Residue changes at the interface between a nanobody and a PepSY domain-containing protein

The surface covered by the binder is a strand-rich, largely hydrophobic face of the target, bordered by loops that carry polar and charged groups. The target is a PepSY domain-containing protein from Paenibacillus, and the sequence used may be only one domain of it. The binder is a nanobody, a single antibody domain that makes contact through three loops, CDR1, CDR2 and CDR3.

Target sequence: MSELRKEVTEEEVKQIALQHIAQNPSNTFNYHFMSINKSINRYPCWSVIFETRTFNGDLVDGPLVLGIDEYGEIIFIG

Starting binder sequence: QVQLQESGGGLVQAGGSLRLSCAVSGSISSMGPMDWYRQAPGKQRELVASLYVLGKTKYADSVKGRFTITRDNAKNTVYLQMNSLKPEDTAVYYCHAVGLDRSGNYDPIEYWGQGTQVTVSS

Backbone model:
């Protein structure tokens, strides 16, 4: 019996985003988790925000944001 | 800012094909999904096809196998190839995109085109 499609939790969203970062490393920056927000407005998704730092740890540019829908699909990278 | 302009609509006989185009203009450094919606007279706007940033696509059951969404990054254009058209596909088709509001809490911003009419005669 198949289960109904399940909405992801905040922790699941964070783990999806962290896995994506781990699988797609930058040659220039490290990405450190900063925050996670759920949009309550027109387009329902989670925004997972990562600080951009040099390999020495200095905060630079960014952030990098991953948009993840309510079913766990990465729909935005920027 | 981002602007979306649809083209390629028109009148076609049932069984025919059309390709809709959505030209994307403006500064889009962080682009999310690109979608096609449609709205027939007296009905609610419905999602037809989505193309996600990592290439995954989704389609409404009513168009699956007949419609294909693609993107040409060189032209910054999204297409909807519509084959085996039926009178039930008659609608205004809208291009839709999601971007990022970098000036706020990084919330999504939706962009909509003006729509293009598709009419399928029997």
């Amino acid at each position: 019996m198949s289960e109904l499609r399940k909405e992801v939790t905040e922790e699941e969203v964070k783990q999806i985003a962290l896995q994506h970062i781990a699988q797609n490393p930058s040659n220039t920056f490290n990405y450190h988790f900063m925050s996670i927000n759920k949009s309550i407005n027109r387009y329902p998704c989670w925004s997972v925000i990562f600080e951009t730092r040099t390999f020495n740890g200095d905060l630079v540019d960014g952030p990098l944001v991953l948009g993840i829908d309510e079913y766990g699909e990465i729909i935005f990278i920027g | 800012q981002v602007q979306l302009q649809e083209s390629g609509g028109g009148l076609v006989q049932a069984g025919g094909s059309l390709r809709l185009s959505c030209a994307v203009s403006g500064s889009i450094s962080s682009m999310g999904p690109m979608d096609w919606y449609r709205q027939a007279p007296g009905k609610q706007r419905e999602l037809v096809a989505s193309l996600y940033v990592l290439g995954k696509t989704k389609y409404a059951d009513s168009v699956k196998g007949r419609f294909t969404i693609t993107r040409d990054n060189a032209k910054n254009t999204v297409y909807l190839q519509m084959n085996s058209l039926k009178p039930e596909d008659t609608a205004v088709y809208y291009c839709h995109a999601v971007g990022l509001d970098r000036s706020g809490n990084y919330d999504p911003i939706e962009y909509w085109g003006q729509g293009t009419q598709v009419t399928v005669s029997s």

Residues are numbered sequentially along each chain as shown, not by an antibody scheme. All structures were modelled, and every change in binding was a prediction, not a measurement.

On the target, Ile75, Phe76 and Ile77 form a hydrophobic strand, with Val65 and Ile49 on neighbouring strands. Tyr43, Arg42, Pro63 and Glu73 lie in the surrounding loops. In the starting model, binder CDR2 residues Tyr52, Val53 and Leu54 covered the stretch from Glu73 to Ile77, and Lys56 formed a salt bridge with Glu73. CDR1 reached the same strand through Ser30 and Pro33. CDR3 spanned the rest: His96, Val98, Pro108 and Glu110 met Tyr43, Leu100 met Val65 and Phe76, and Tyr106 lay over Ile49, Pro63 and Val65. Each round below compared one mutation, or a set of them, with the running best.

Round 1. The mutations were Tyr52His + Asn105Tyr, in CDR2 and CDR3 of the binder. Tyr52 had rested against target Glu73 and Ile75, while Asn105 had only light contact with Asn37 and Ile49. The pair was predicted to be deleterious, so Tyr52 and Asn105 were retained. Neither new side chain was placed reliably in the model, so there are no new contacts to interpret. Histidine is smaller and more polar than tyrosine and may cover Ile75 less well, but the two mutations cannot be separated.

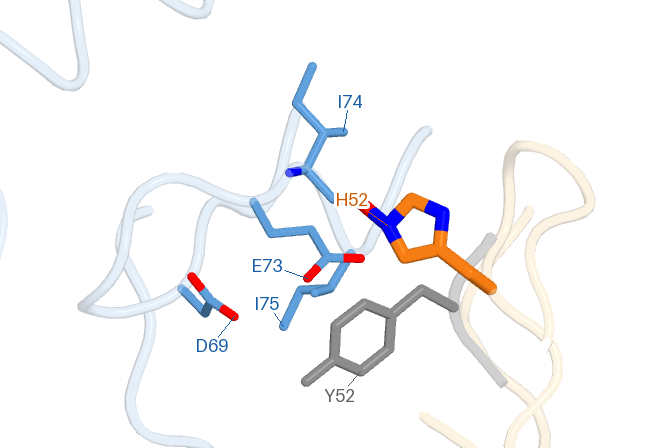
Close-up of Tyr52His with target residues Asp69, Glu73, Ile74 and Ile75; the old side chain is gray, the new one orange and the target's residues blue. Here and below, any dashes link polar atoms that lie close in one sampled model; the discussion ignores those that don't recur across predictions.

Round 2. Pro33Leu changed a CDR1 residue of the binder that had lain against target Ile75. This mutation was predicted to be strongly beneficial, and Leu33 entered the running best. Leu33 kept the contact with Ile75 and added a hydrogen bond between its own backbone and that of Ile75. A likely reason is that leucine combines a flexible hydrophobic side chain with a backbone less restricted than proline's.

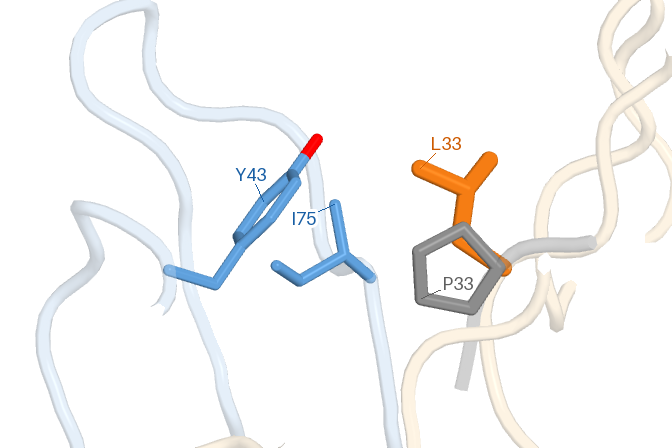
Close-up of Pro33Leu with target residues Tyr43 and Ile75.

Round 3. Pro108Trp fell in CDR3, where the binder's proline had sat against target Ser39, Tyr43 and Cys45. It was predicted to be beneficial, and Trp108 was carried forward. The tryptophan touched Tyr43, Cys45, Val65, Gly67 and Phe76, formed a side-chain hydrogen bond to Ser47, and paired its backbone with that of Tyr43. Nearby, binder Asp107 gained a hydrogen bond to Ser39 and a salt bridge with Arg42, while Tyr106 lost its backbone hydrogen bond to Ser47. Binder Arg102 now bonded to the backbone of Gly78 instead of Pro63. The broad aromatic side chain probably helped by covering more of this mostly hydrophobic patch.

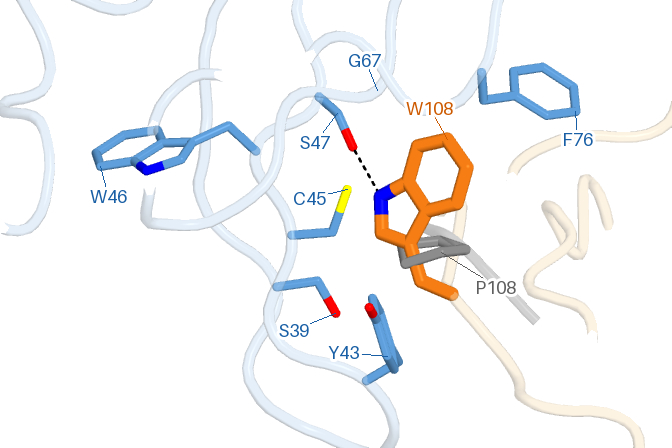
Close-up of Pro108Trp with target residues Ser39, Tyr43, Cys45, Trp46, Ser47, Gly67 and Phe76.

Round 4. Gly104Ser was made in the binder's CDR3, at a position with no lasting contact to the target. The mutation was predicted to be neutral, and Gly104 stayed in the running best. Ser104 found no stable partner either. Elsewhere, binder Asp101 lost a salt bridge with target Arg42, and Ile109 lost its contact with the same residue. The contacts do not show why those losses carried no predicted cost.

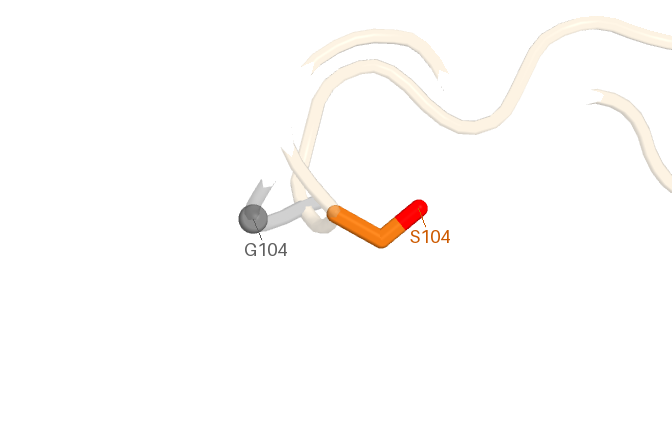
Close-up of Gly104Ser, where no target residue is close enough to be drawn.

Round 5. Trp108Pro + Glu110Asp altered two CDR3 residues of the binder. Trp108 held the contacts described in Round 3, and Glu110 lay against target Tyr43. Together the mutations were predicted to be deleterious, leaving Trp108 and Glu110 in place. Pro108 now touched only Cys45, whereas Asp110 still met Tyr43. Asp107 lost its bonds to Ser39 and Arg42, and Lys56 lost its contact with Glu73. The smaller proline left less of the patch covered, which may account for part of the result, though the share due to Glu110Asp is unknown.

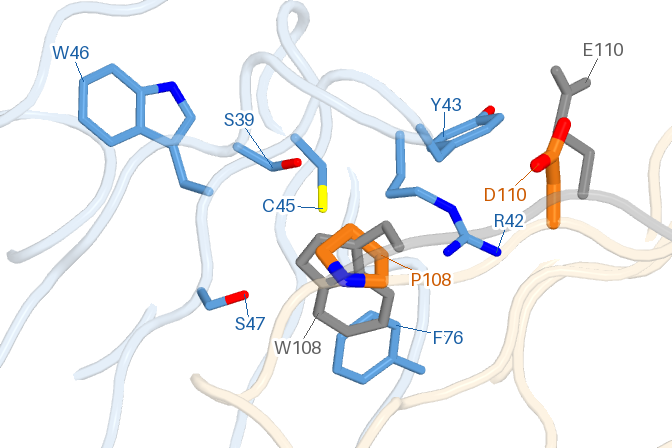
Close-up of Trp108Pro + Glu110Asp with target residues Ser39, Arg42, Tyr43, Cys45, Trp46, Ser47 and Phe76.

Round 6. Three hydrophobic binder residues were changed at once: Leu54Phe in CDR2, with Val98Ala + Leu100Val in CDR3. Leu54 had been in contact with target His20, Ile74 and Ile77, Val98 with Tyr43, and Leu100 with Val65 and Phe76. The prediction for the set was deleterious, and all three original residues were kept. Phe54 no longer reached Ile74, Val100 no longer reached Val65, and Ala98 still met Tyr43. The backbones of Asn105, Tyr106 and Trp108 gained hydrogen bonds to Asn37, Ser47 and Ser39, but Leu33 lost its backbone pairing with Ile75. Trimming two hydrophobic side chains may have weakened the core of the contact; the model does not tell which mutation mattered most.

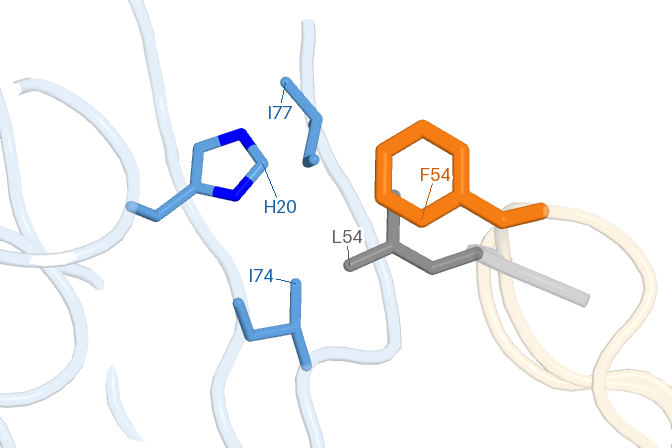
Close-up of Leu54Phe with target residues His20, Ile74 and Ile77.

Round 7. Val53Tyr + Lys56Tyr placed two tyrosines in the binder's CDR2. Val53 had lain along target Ile74, Ile75, Phe76 and Ile77, and Lys56 had paired with Glu73 through a salt bridge. This combination, too, was compared with the Leu33, Trp108 design, and it was predicted to be deleterious; Val53 and Lys56 remained. Tyr53 kept most of its hydrophobic contacts and added a side-chain hydrogen bond to the backbone of Ile77. Tyr56 had only slight contact with Glu73, and the salt bridges from binder Asp101 and Asp107 to target Arg42 disappeared. Losing the positive charge opposite Glu73 is a plausible contributor, although Val53Tyr was not examined separately.

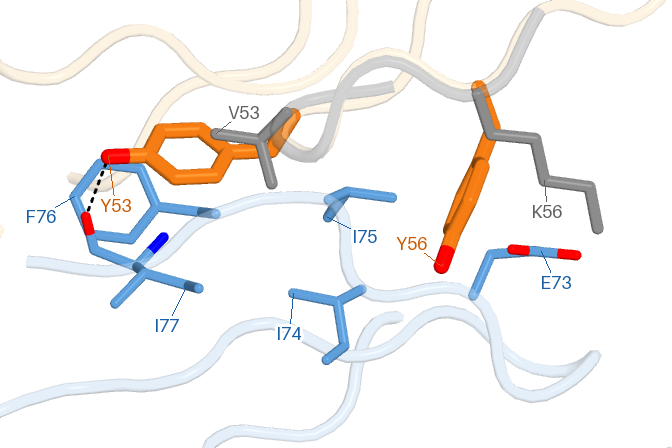
Close-up of Val53Tyr + Lys56Tyr with target residues Glu73, Ile74, Ile75, Phe76 and Ile77.

Round 8. Met31Ser + Trp108Pro joined a CDR1 mutation to a CDR3 mutation in the binder. Met31 had only grazed target Phe76, while Trp108 still covered the patch around Tyr43, Cys45 and Phe76. The pair was predicted to be beneficial, so Ser31 and Pro108 both entered the running best. Ser31 formed a backbone-to-backbone hydrogen bond with Ile77. Pro108 touched Ser39, Tyr43 and Cys45, and its backbone bonded to Arg42. Tyr106 regained its backbone hydrogen bond to Ser47, while Asp107 lost its bonds to Ser39 and Arg42. The added backbone bonds may have offset the loss of aromatic surface, but the gain belongs to the pair and cannot be assigned to either mutation.

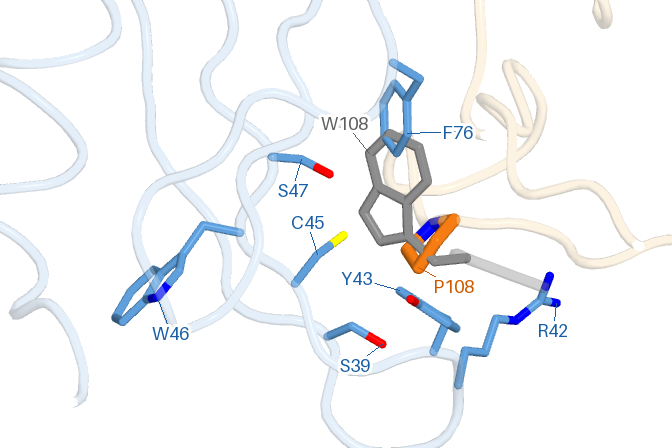
Close-up of Trp108Pro with target residues Ser39, Arg42, Tyr43, Cys45, Trp46, Ser47 and Phe76.

Round 9. Gly104Ser was made again, now beside Ser31 and Pro108. Binder Gly104 still had no lasting contact with the target. Once more the mutation was predicted to be neutral, and glycine was retained. This time Ser104 formed a hydrogen bond to Arg42. The extra polar contact brought no predicted gain, and the model does not show what cancelled it.

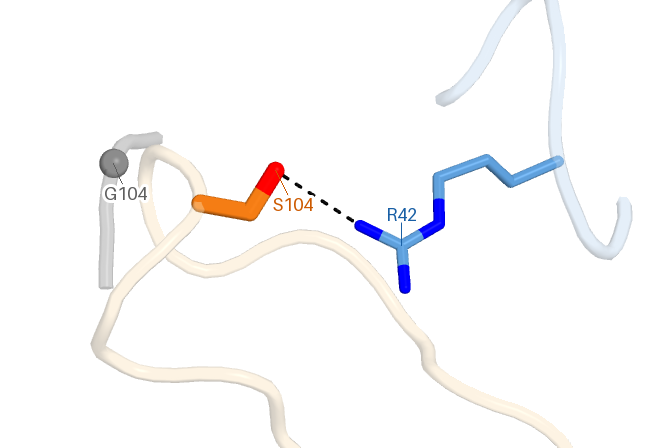
Close-up of Gly104Ser with target residue Arg42.

Round 10. Val98Leu enlarged a CDR3 side chain of the binder that lay against target Tyr43. It was predicted to be deleterious, and Val98 was kept. Leu98 touched Ile75 as well as Tyr43, yet Leu100 lost contact with Gly78 and Pro108 lost contact with Ser39. The larger side chain may have disturbed its neighbours, at a cost greater than its own added contact.

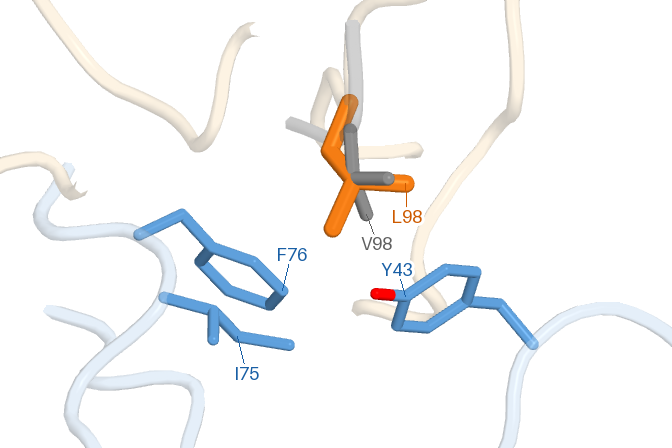
Close-up of Val98Leu with target residues Tyr43, Ile75 and Phe76.

Round 11. Gly99Met + Arg102Asn + Pro108Gln changed three CDR3 residues of the binder. Gly99 had light contact with target Phe76, Arg102 formed a side-chain hydrogen bond to the backbone of Pro63, and Pro108 lay against Ser39, Tyr43 and Cys45 with a backbone bond to Arg42. The set was predicted to be strongly deleterious, and none of it was carried forward. Met99 gained little, Asn102 had no stable partner, and Gln108 moved to Asn41, Cys45 and Phe76, losing Ser39 and Tyr43. Putting a polar side chain against a mainly hydrophobic patch may have contributed, but the mutations were not separated.

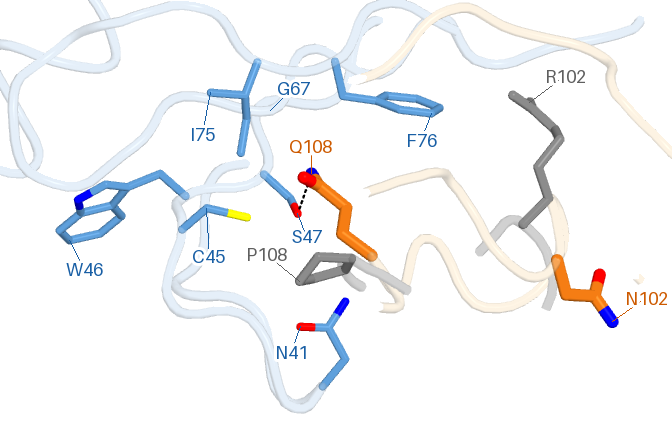
Close-up of Pro108Gln + Arg102Asn with target residues Asn41, Cys45, Trp46, Ser47, Gly67, Ile75 and Phe76.

Round 12. Val98Ile made a smaller change at the CDR3 position that meets target Tyr43. The prediction was again deleterious, and Val98 stayed. Ile98 kept the contact with Tyr43, and no other contact changed, so the contacts do not explain the result. Isoleucine's extra bulk may fit poorly here, but that is only an inference.

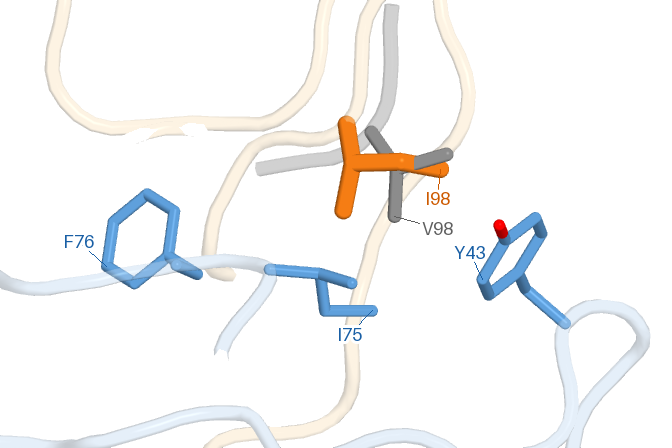
Close-up of Val98Ile with target residues Tyr43, Ile75 and Phe76.

Round 13. Val98Leu + Gly104Ser combined two CDR3 mutations of the binder. Val98 lay against target Tyr43, and Gly104 had no stable contact. Together they were predicted to be deleterious, and the running best was unchanged. Leu98 again reached Tyr43 and Ile75, while Ser104 made no lasting contact. Asn105 gained a hydrogen bond to Asn37, but Val53 lost Phe76, Leu100 lost Gly78 and Pro108 lost Ser39. Since Gly104Ser alone was neutral in this same design, the larger residue at 98 is the likelier source of the cost.

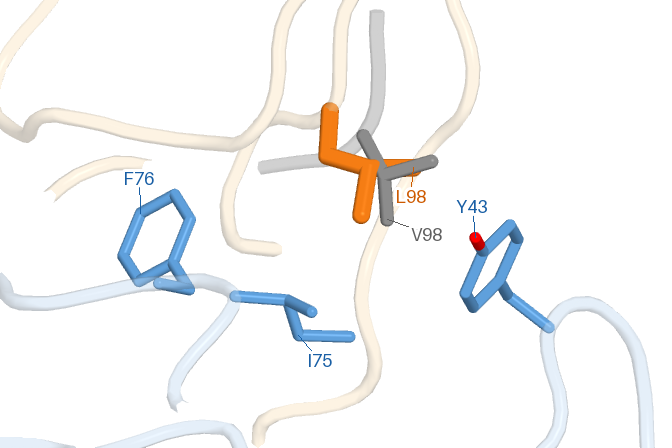
Close-up of Val98Leu with target residues Tyr43, Ile75 and Phe76.

Round 14. Gly104Ser + Asp107Gly + Ile109Val changed three positions along the binder's CDR3. Gly104 had no steady contact, Asp107 lightly met target Arg42 and Ser47, and Ile109 lightly met Arg42. The set was predicted to be beneficial, and Ser104, Gly107 and Val109 all joined the running best. Ser104 formed a hydrogen bond to Arg42, Gly107 had slight contact with Ser47 and Phe76, and Val109 had no stable contact. Gly104Ser alone had been neutral in this parent, so the gain seems to require Asp107Gly, Ile109Val or a combination. The direct contacts do not explain it.

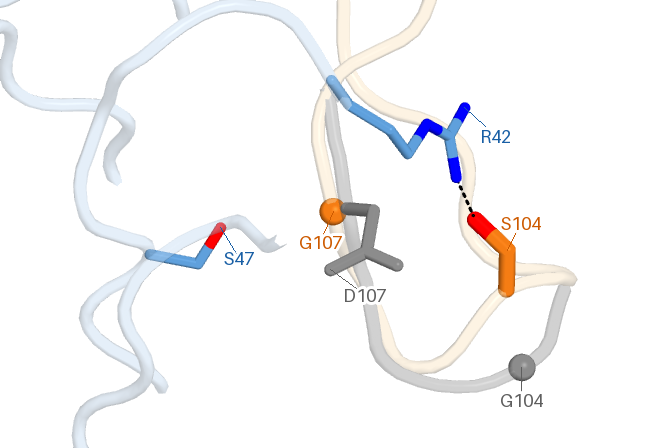
Close-up of Asp107Gly + Gly104Ser with target residues Arg42 and Ser47.

Round 15. Ser31Gly + Val98Gly + Tyr106His affected CDR1 and CDR3 of the binder. Ser31 paired its backbone with that of target Ile77, Val98 lay against Tyr43 and Phe76, and Tyr106 covered Ile49, Pro63 and Val65 while its backbone bonded to Ser47. The combination was predicted to be strongly deleterious, and all three residues were retained. None of the replacements was placed reliably in the model. Removing the valine side chain and shrinking the tyrosine would both reduce hydrophobic cover, a plausible reason that still leaves the individual shares unknown.

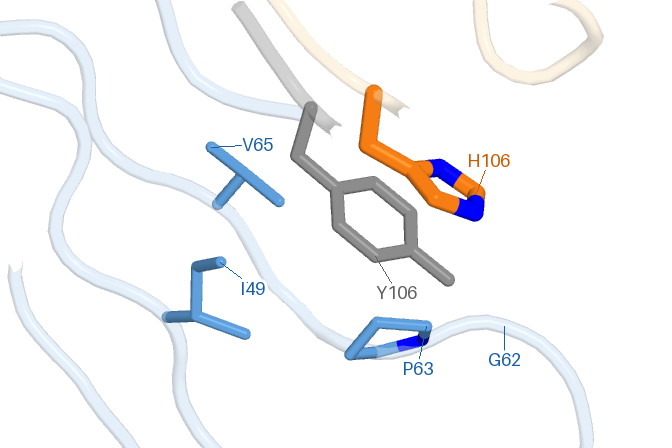
Close-up of Tyr106His with target residues Ile49, Gly62, Pro63 and Val65.

Round 16. Ser31Met + Gly99Leu + Pro108Ala again combined CDR1 with CDR3. In the binder, Ser31 held its backbone bond to target Ile77, Gly99 grazed Phe76, and Pro108 met Ser39, Tyr43 and Cys45 and bonded to Arg42 through its backbone. As a set, the mutations were predicted to be deleterious, so Ser31, Gly99 and Pro108 stayed. Met31 and Leu99 made only slight contacts, and Ala108 kept Tyr43 alone. Alanine's smaller side chain may have left the patch less covered, but the effect cannot be divided among the three.

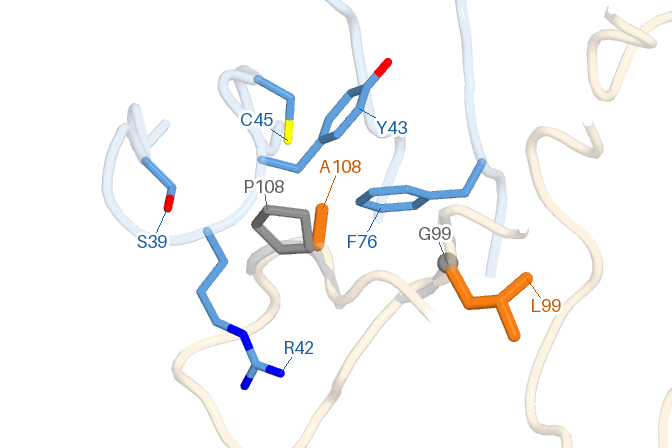
Close-up of Pro108Ala + Gly99Leu with target residues Ser39, Arg42, Tyr43, Cys45 and Phe76.

Round 17. Arg102Asn replaced a CDR3 arginine of the binder whose side chain formed hydrogen bonds to the backbones of target Pro63 and Gly78. It was predicted to be neutral, and Arg102 was retained. Asn102 made no stable contact, so the modelled bonds were lost without a predicted penalty, which the contacts do not explain. In this design at least, those bonds seem to add little.

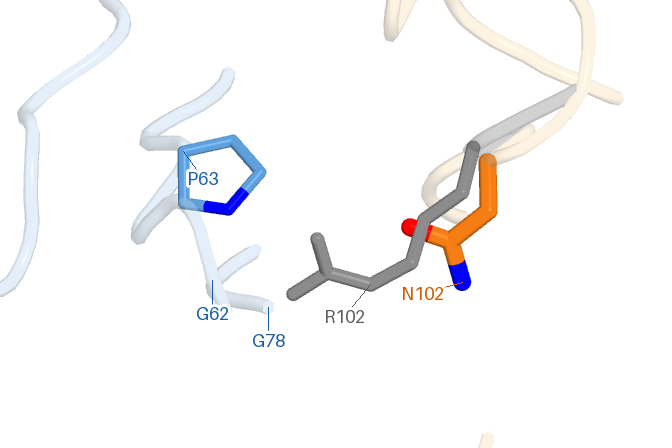
Close-up of Arg102Asn with target residues Gly62, Pro63 and Gly78.

The best design overall was the one reached in Round 14. It differs from the start by Met31Ser, Pro33Leu, Gly104Ser, Asp107Gly and Ile109Val, and it was predicted to bind far better than the starting design.

Final binder sequence: QVQLQESGGGLVQAGGSLRLSCAVSGSISSSGLMDWYRQAPGKQRELVASLYVLGKTKYADSVKGRFTITRDNAKNTVYLQMNSLKPEDTAVYYCHAVGLDRSSNYGPVEYWGQGTQVTVSS

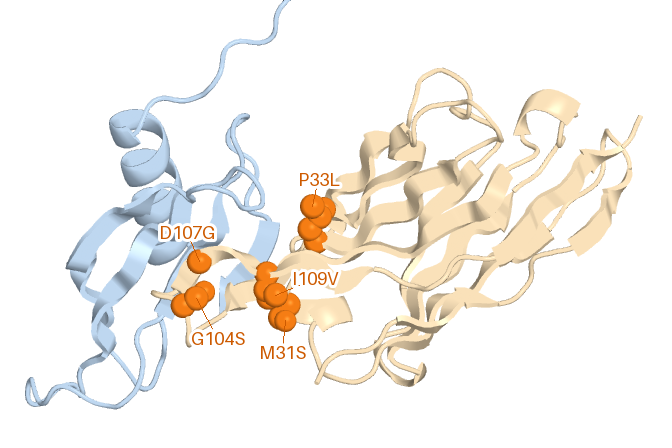
The whole final complex, with the target pale blue, the binder pale orange and the side chains that differ from the start shown as orange spheres.

What this target wants from a binder, as far as the predictions go, is hydrophobic cover of the strand from Ile75 to Ile77, supported by backbone hydrogen bonds. Leucine at binder position 33 has the clearest support, since it was changed alone with a large predicted gain. Serine at 31 fits the same pattern through its backbone bond to Ile77, although it was only ever changed alongside other residues.

Position 98 favors valine. Leucine and isoleucine were each deleterious alone, and the sets containing alanine or glycine also fared worse, so a medium-sized hydrophobic side chain looks best against Tyr43. Leu54, Leu100, Tyr52 and Tyr106 are sensible to keep as hydrophobic or aromatic cover, but their replacements came only in combinations. Near Glu73, a positive charge is the reasonable choice: Lys56 paired with it throughout the running bests, and in the final model Lys58 did as well.

Position 108 depends on its surroundings. Tryptophan was favored over proline beside Met31, while proline returned in a favorable pair with Ser31. Sets carrying glutamine or alanine there did worse, so small or polar replacements are best avoided. Positions 102 and 104 appear tolerant, and a new or lost hydrogen bond at either did not shift the prediction. Glycine at 107 and valine at 109 are favored as part of a set with Ser104, for reasons the contacts leave open.